Researcher: How does a binder cover exposed aromatic and leucine side chains while accommodating the acidic groups beside them? That is the problem at this site on an Htaa domain-containing protein from an unclassified Microbacterium.

Target: MTRGLTWGLKRSFRDYVAGIDDGRETADGGARIDGAGFFFPLAHEGEVVRFSGRVALSAYSGLLELRIEDPWVEREGEGWVLTILDPTSRSQPRARLPLCVLTETDSADDGDDGRGFRTLETRLAPSGARLFDGVYVPGSLLDPVRFVGVQPPSEIAAATRG

Starting minibinder: MIWKEVTKEQLKKFLEKEGADASEVINRIEEVKKKYNVKDVILKASMTPDKKGNRYLKVKIEFKKDGKEKEEKFSYKMPPQ

Backbone model:
Amino acid sequence: MTRGLTWGLKRSFRDYVAGIDDGRETADGGARIDGAGFFFPLAHEGEVVRFSGRVALSAYSGLLELRIEDPWVEREGEGWVLTILDPTSRSQPRARLPLCVLTETDSADDGDDGRGFRTLETRLAPSGARLFDGVYVPGSLLDPVRFVGVQPPSEIAAATRG
Amino acid sequence: MIWKEVTKEQLKKFLEKEGADASEVINRIEEVKKKYNVKDVILKASMTPDKKGNRYLKVKIEFKKDGKEKEEKFSYKMPPQ
């Protein structure tokens, strides 16, 4: 079992792109795409859980393009934030963009399918909504992210030093 | 959506291919150039759908005025497919 992050993004958006004559989904940097969603392999496990790879959706001769690159997940308050390399950043290194807010569900996170999944409710962050140009408003429910073979970052208590 | 840098000719060709009124879009670009009295601009475009199936061509016009970077944006509703 390859450790990583699986994510369907938003099924209706993927279907919209697939229905366009020149609509495409592409993956590189180790990311993979299938009909169920995107997969980003685990790159680093720590306070920030880092996944790597790039998925791009494009259509209309490239005038519609959405790029999800190197998703990272870190603790934020009672939940988590998923960030990506900001596709509009001109800085070096490129800035990160908060794409989604992730929260626990009422369901147990131990879905027992034998694969070690942890699934989180996924909602569009304000800066992520800007990347979608208002197709979805901030707080819009997206397909849930799923951690495969890795847990989302836990709260980090400050270490007491003697 | 990511902005794609385009030329006026690329926009015109795309709009004509899609059955749109390219003159309307080009004229709005020229209006911005006249408003700011600038000759050289960078054009960027993206396409954004809405949930009702409408498609919007978004155009961003970047330029310098008095040593400062400025931009103007507008949306053009594409004809139905």

Modeller: All the structures and outcomes here are computed from models of the interface, not measured. Initially, the binder's N-terminal loop makes backbone hydrogen bonds with target E65 and L131. Its first helix and first two strands meet target Y16, Y60, L63, D133 and V135.

Researcher: What does the binder mutation K51E do?

Modeller: Predicted binding is weaker. Either residue in this loop only grazes target V135 and Y136, so local contacts explain little. Elsewhere, binder I2 loses its backbone hydrogen bond to target E65.

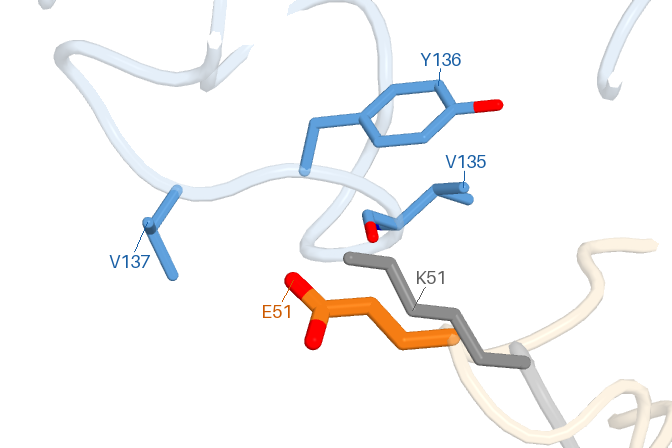
K51E near target V135, Y136 and V137, with the old side chain gray, the new one orange and target residues blue. Dashes in these pictures mark polar contacts in a single prediction; only those that persist from model to model count as bonds in the text.

Researcher: And P49D, in the first strand?

Modeller: It is predicted to be strongly deleterious. Proline rests against target Y16 and V135. A carboxylate probably suits that nonpolar surface poorly, though the variant cannot be placed reliably enough to tell.

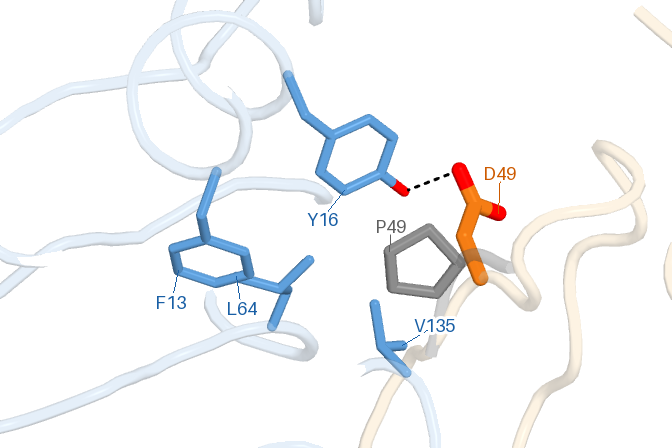
P49D with target F13, Y16, L64 and V135.

Researcher: What about R55K, in the second strand?

Modeller: It is predicted to be neutral. Both long, positive side chains lie against target Y60, and arginine stays.

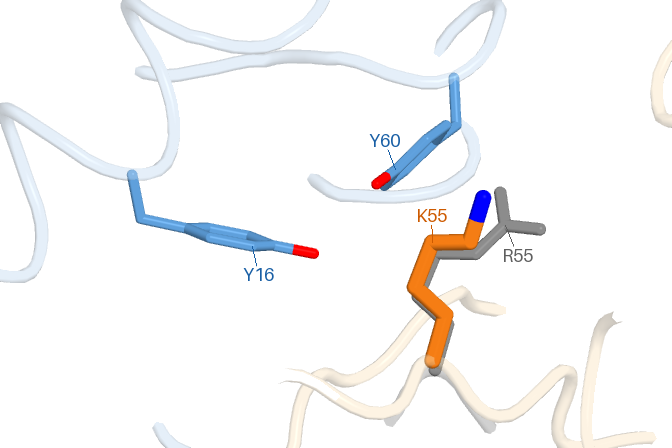
R55K beside target Y16 and Y60.

Researcher: How does S46A fare in the first strand?

Modeller: It scores above the starting design and becomes the running best. Serine brushes target L63 and D133, alanine only L63. Binder M1 gains a backbone hydrogen bond to target R130, while other N-terminal contacts go. Removing a hydroxyl with no good partner may make this position easier to bury.

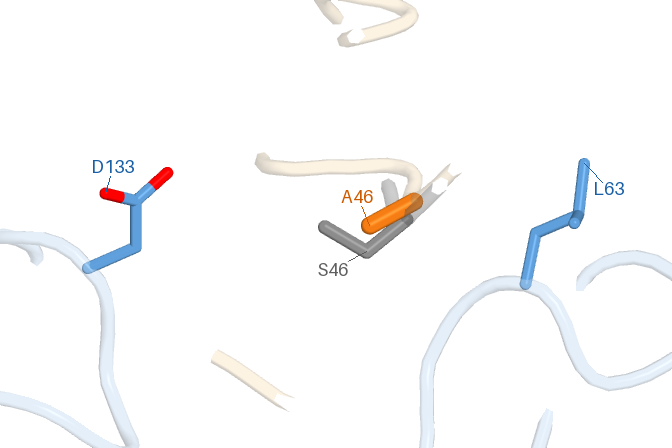
S46A with target L63 and D133.

Researcher: What does K51E do on that background?

Modeller: It underperforms in silico. Lysine's glancing contact with target V135 disappears, which is too little to offer a clear explanation.

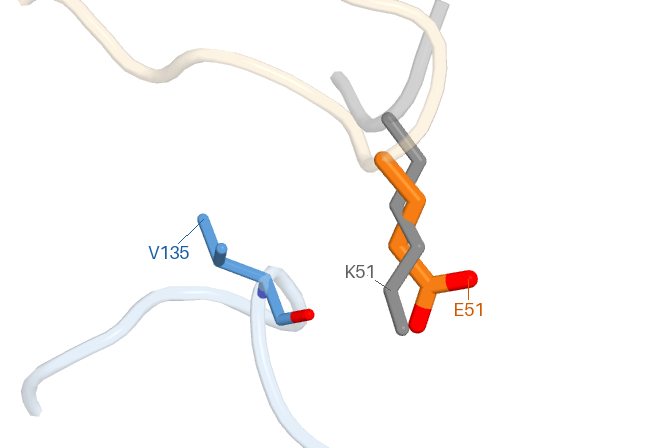
K51E near target V135.

Researcher: And K58I, in the second strand?

Modeller: Predicted binding is much weaker. In the running best, lysine forms a salt bridge with target D133. Isoleucine hardly reaches that aspartate, and binder T48 also loses its hydrogen bond to it, plausibly leaving the charge poorly compensated.

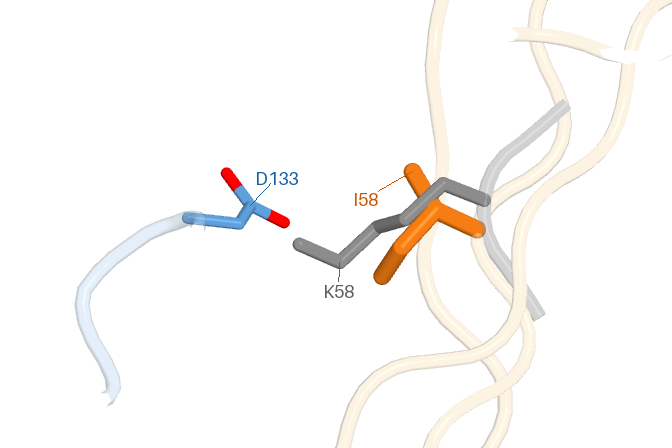
K58I beside target D133.

Researcher: What happens with W3H/T48V?

Modeller: The pair is predicted to strengthen binding, and both are carried forward. In the N-terminal loop, tryptophan has no stable contact, whereas histidine hydrogen-bonds to target D133. In the strand, valine gives up threonine's hydrogen bond to that aspartate but stays against it. Binder M1 also settles against target F13, L66 and F132. Histidine may take over the polar role, but neither mutation can be credited alone.

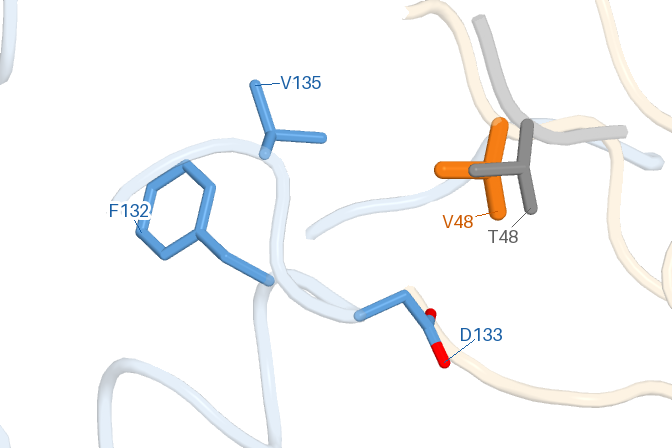
T48V with target F132, D133 and V135.

Researcher: What about I2M, in the N-terminal loop?

Modeller: It scores far below the running best. Methionine keeps the backbone hydrogen bond to target E65 and contact with target R67 and P87, but loses isoleucine's packing against E65. Binder H3 also loses its bond to target D133. The branched isoleucine may hold this loop in place better than flexible methionine.

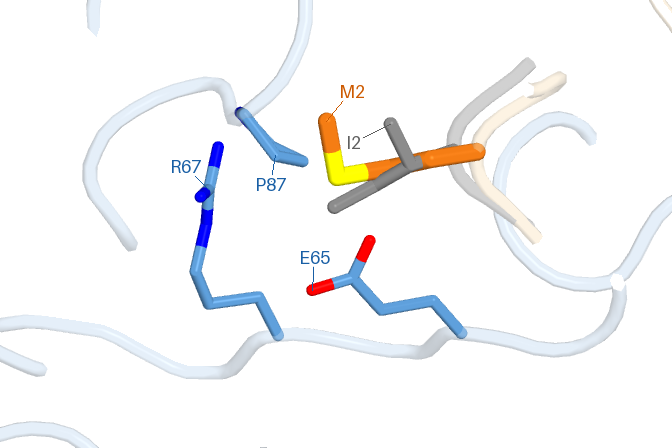
I2M among target E65, R67 and P87.

Researcher: And K51E, with W3H/T48V now present?

Modeller: Predicted binding is essentially unchanged, and lysine stays. Here it lies against target Y136, while glutamate only skims that residue and target V135, so the packing seems to contribute little.

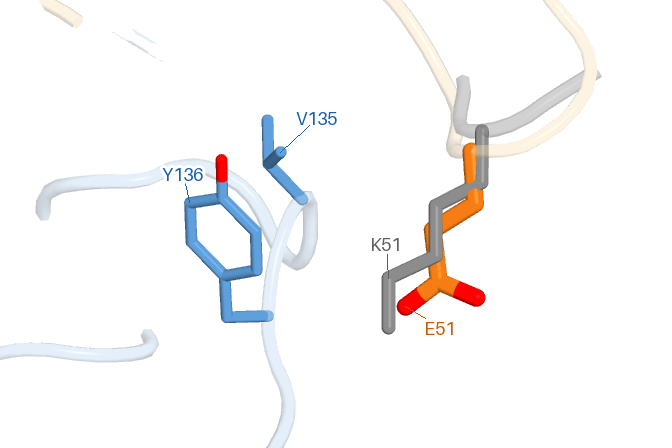
K51E near target V135 and Y136.

Researcher: What does K8E do in the first helix?

Modeller: It scores about level with the running best and is not kept. Neither residue makes lasting contact with the target, which probably explains why reversing the charge is tolerated.

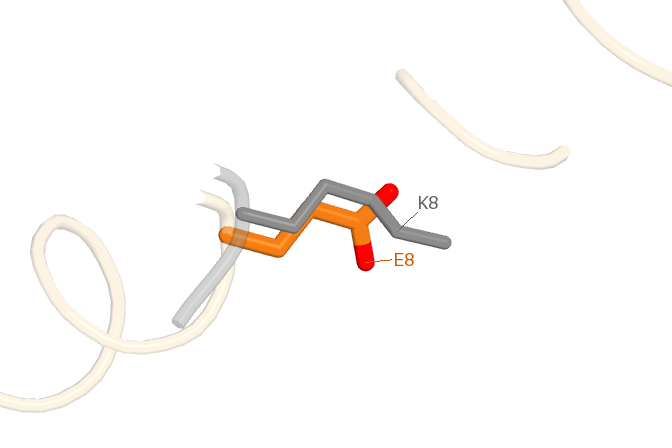
K8E, with no target residue close enough to draw.

Researcher: How about R55S?

Modeller: It outperforms the running best in silico and is carried forward. Arginine simply leans on target Y60, while serine keeps that contact and hydrogen-bonds to both target Y16 and Y60. New packing also joins binder E18 to target Y60, binder M47 to target L64, and binder P49 to target F13. A short side chain with a hydroxyl may allow a closer fit than arginine or lysine.

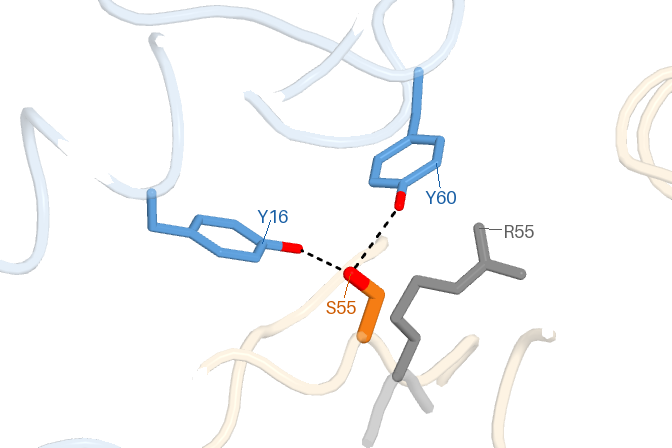
R55S beside target Y16 and Y60.

Researcher: And K4E, in the N-terminal loop?

Modeller: It is predicted to weaken binding. Lysine hydrogen-bonds to the backbone of target G62 and forms a salt bridge with target E65. Glutamate loses both and puts two negative charges close together, probably replacing attraction with repulsion.

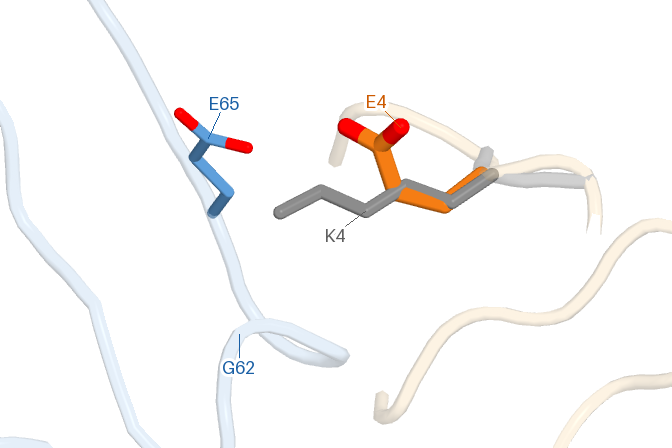
K4E with target G62 and E65.

Researcher: What comes of A46L?

Modeller: This variant scores below the running best. Alanine just brushes target L63, whereas leucine presses against target D133. Binder K58 gains a salt bridge to that aspartate, but binder I2 loses its packing and backbone bond with target E65. The extra bulk may displace the N-terminal loop.

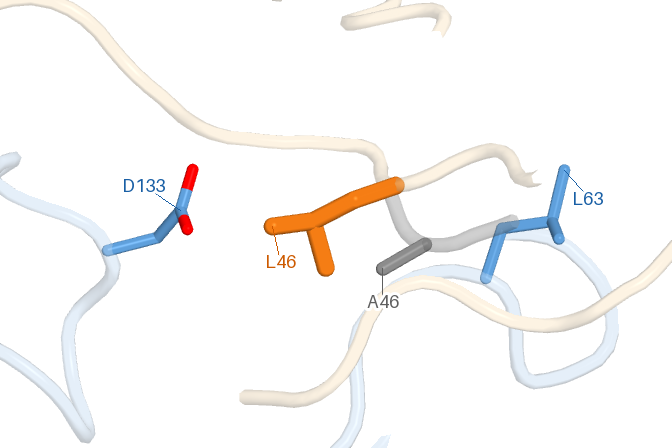
A46L with target L63 and D133.

Researcher: And F14T, in the first helix?

Modeller: The mutation is predicted to be neutral and is not kept. Threonine contacts target Y60 and L63 as phenylalanine does, suggesting that an aromatic ring is not essential here.

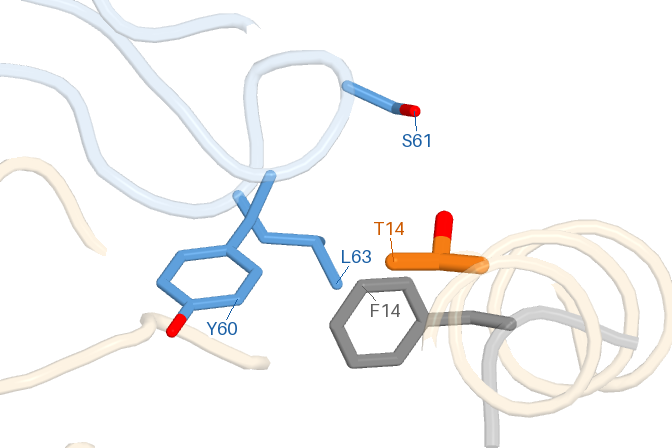
F14T near target Y60, S61 and L63.

Researcher: What about F14L/E18D, in the same helix?

Modeller: Together they underperform in silico. Leucine preserves contact with target Y60 and L63. Aspartate, like glutamate, touches target Y60, but its charge sits close to target D21. Binder I2 also loses its hold on target E65. Repulsion is a plausible cause, though the two mutations' effects cannot be separated.

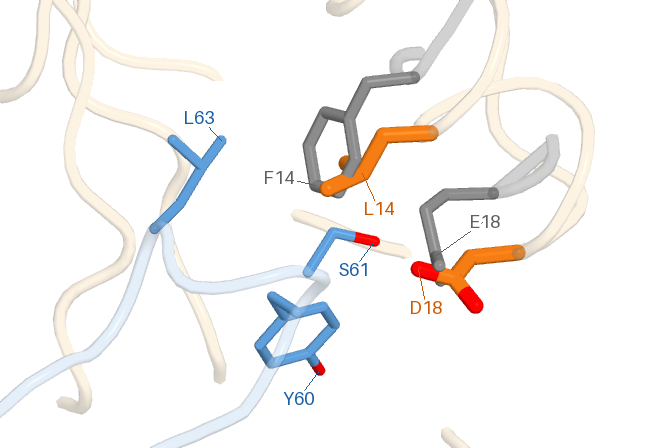
F14L/E18D near target Y60, S61 and L63.

Researcher: How does M1N fare at the N-terminus?

Modeller: Predicted binding is weaker. Methionine nestles among target F13, L66 and F132. Asparagine instead touches target L64 and hydrogen-bonds to the backbone of target L63 and E65, while binder I2 loses contact with target E65 and R67. The new polar bonds apparently do not make up for those losses.

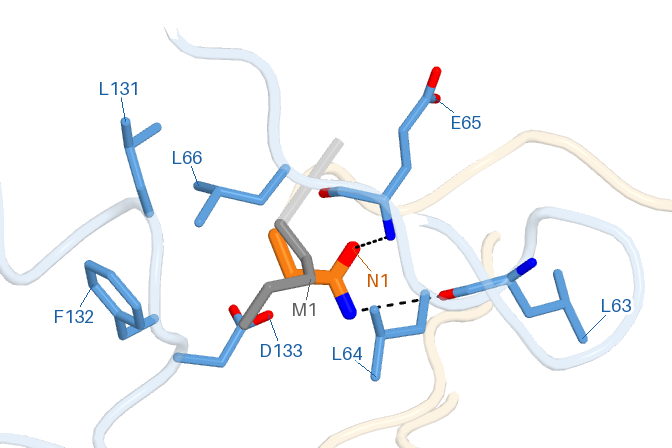
M1N with target L63, L64, E65, L66, L131, F132 and D133.

Researcher: What about A46S, restoring the original residue?

Modeller: The reversal is predicted to be deleterious. Serine adds only a light touch on target D133, while binder M1 loses its packing with target L66 and F132 and its backbone's bond to that aspartate. Taken with leucine's result, this suggests a position suited to something both small and nonpolar.

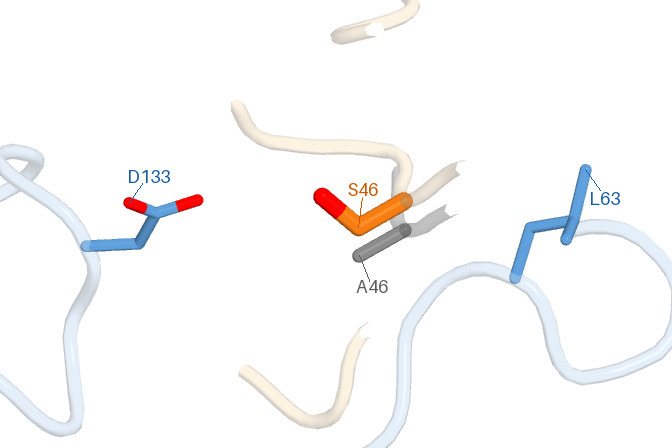
A46S with target L63 and D133.

Researcher: And M1S?

Modeller: It scores below the running best. Serine hydrogen-bonds to target D133, but gives up methionine's hydrophobic contacts and the backbone bond to target L131. Binder I2 again loses target E65 and R67. Both polar replacements point to methionine as an anchor for the loop.

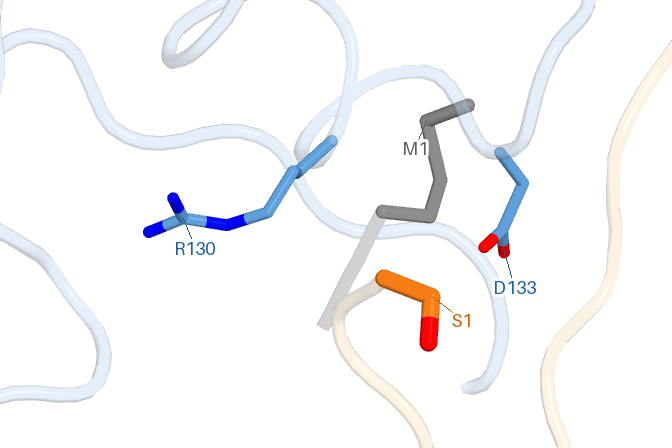
M1S near target R130 and D133, with the old binder laid onto the new pose.

Researcher: Which design is best overall?

Modeller: The one carrying W3H/S46A/T48V/R55S. Its predicted binding is much stronger than the starting design's, and its interface is modelled with confidence.

Final sequence: MIHKEVTKEQLKKFLEKEGADASEVINRIEEVKKKYNVKDVILKAAMVPDKKGNSYLKVKIEFKKDGKEKEEKFSYKMPPQ

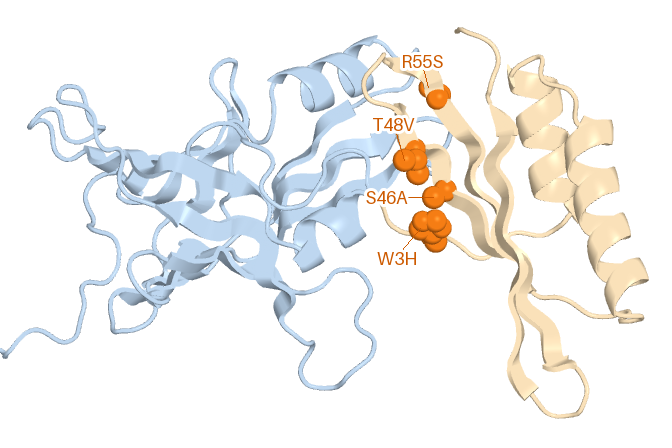
The final complex, with the target pale blue, the binder pale orange and side chains that differ from the start as orange spheres.

Researcher: So what does this target want from a binder?

Modeller: The predictions favor an N-terminal loop held by backbone hydrogen bonds and fitted side chains: hydrophobic M1 against target F13, L66 and F132, branched I2 against target E65, R67 and P87, and positive K4 beside target E65. In the binder's first strand, they favor small, nonpolar A46, and P49 against target F13, Y16 and V135. Binder M47 covers target Y60, L63 and L64, though no variant tests it, and position 14 accepts either phenylalanine or threonine.

For the polar groups, they favor binder S55 bonding to target Y16 and Y60, and the H3/V48 pair at target D133. Binder K58 appears important before that pair arrives, although it has no steady contact in the final design. They argue against small polar residues at binder position 1, methionine at 2, acids at 4 or 49, serine or leucine at 46, isoleucine at 58, and the F14L/E18D combination.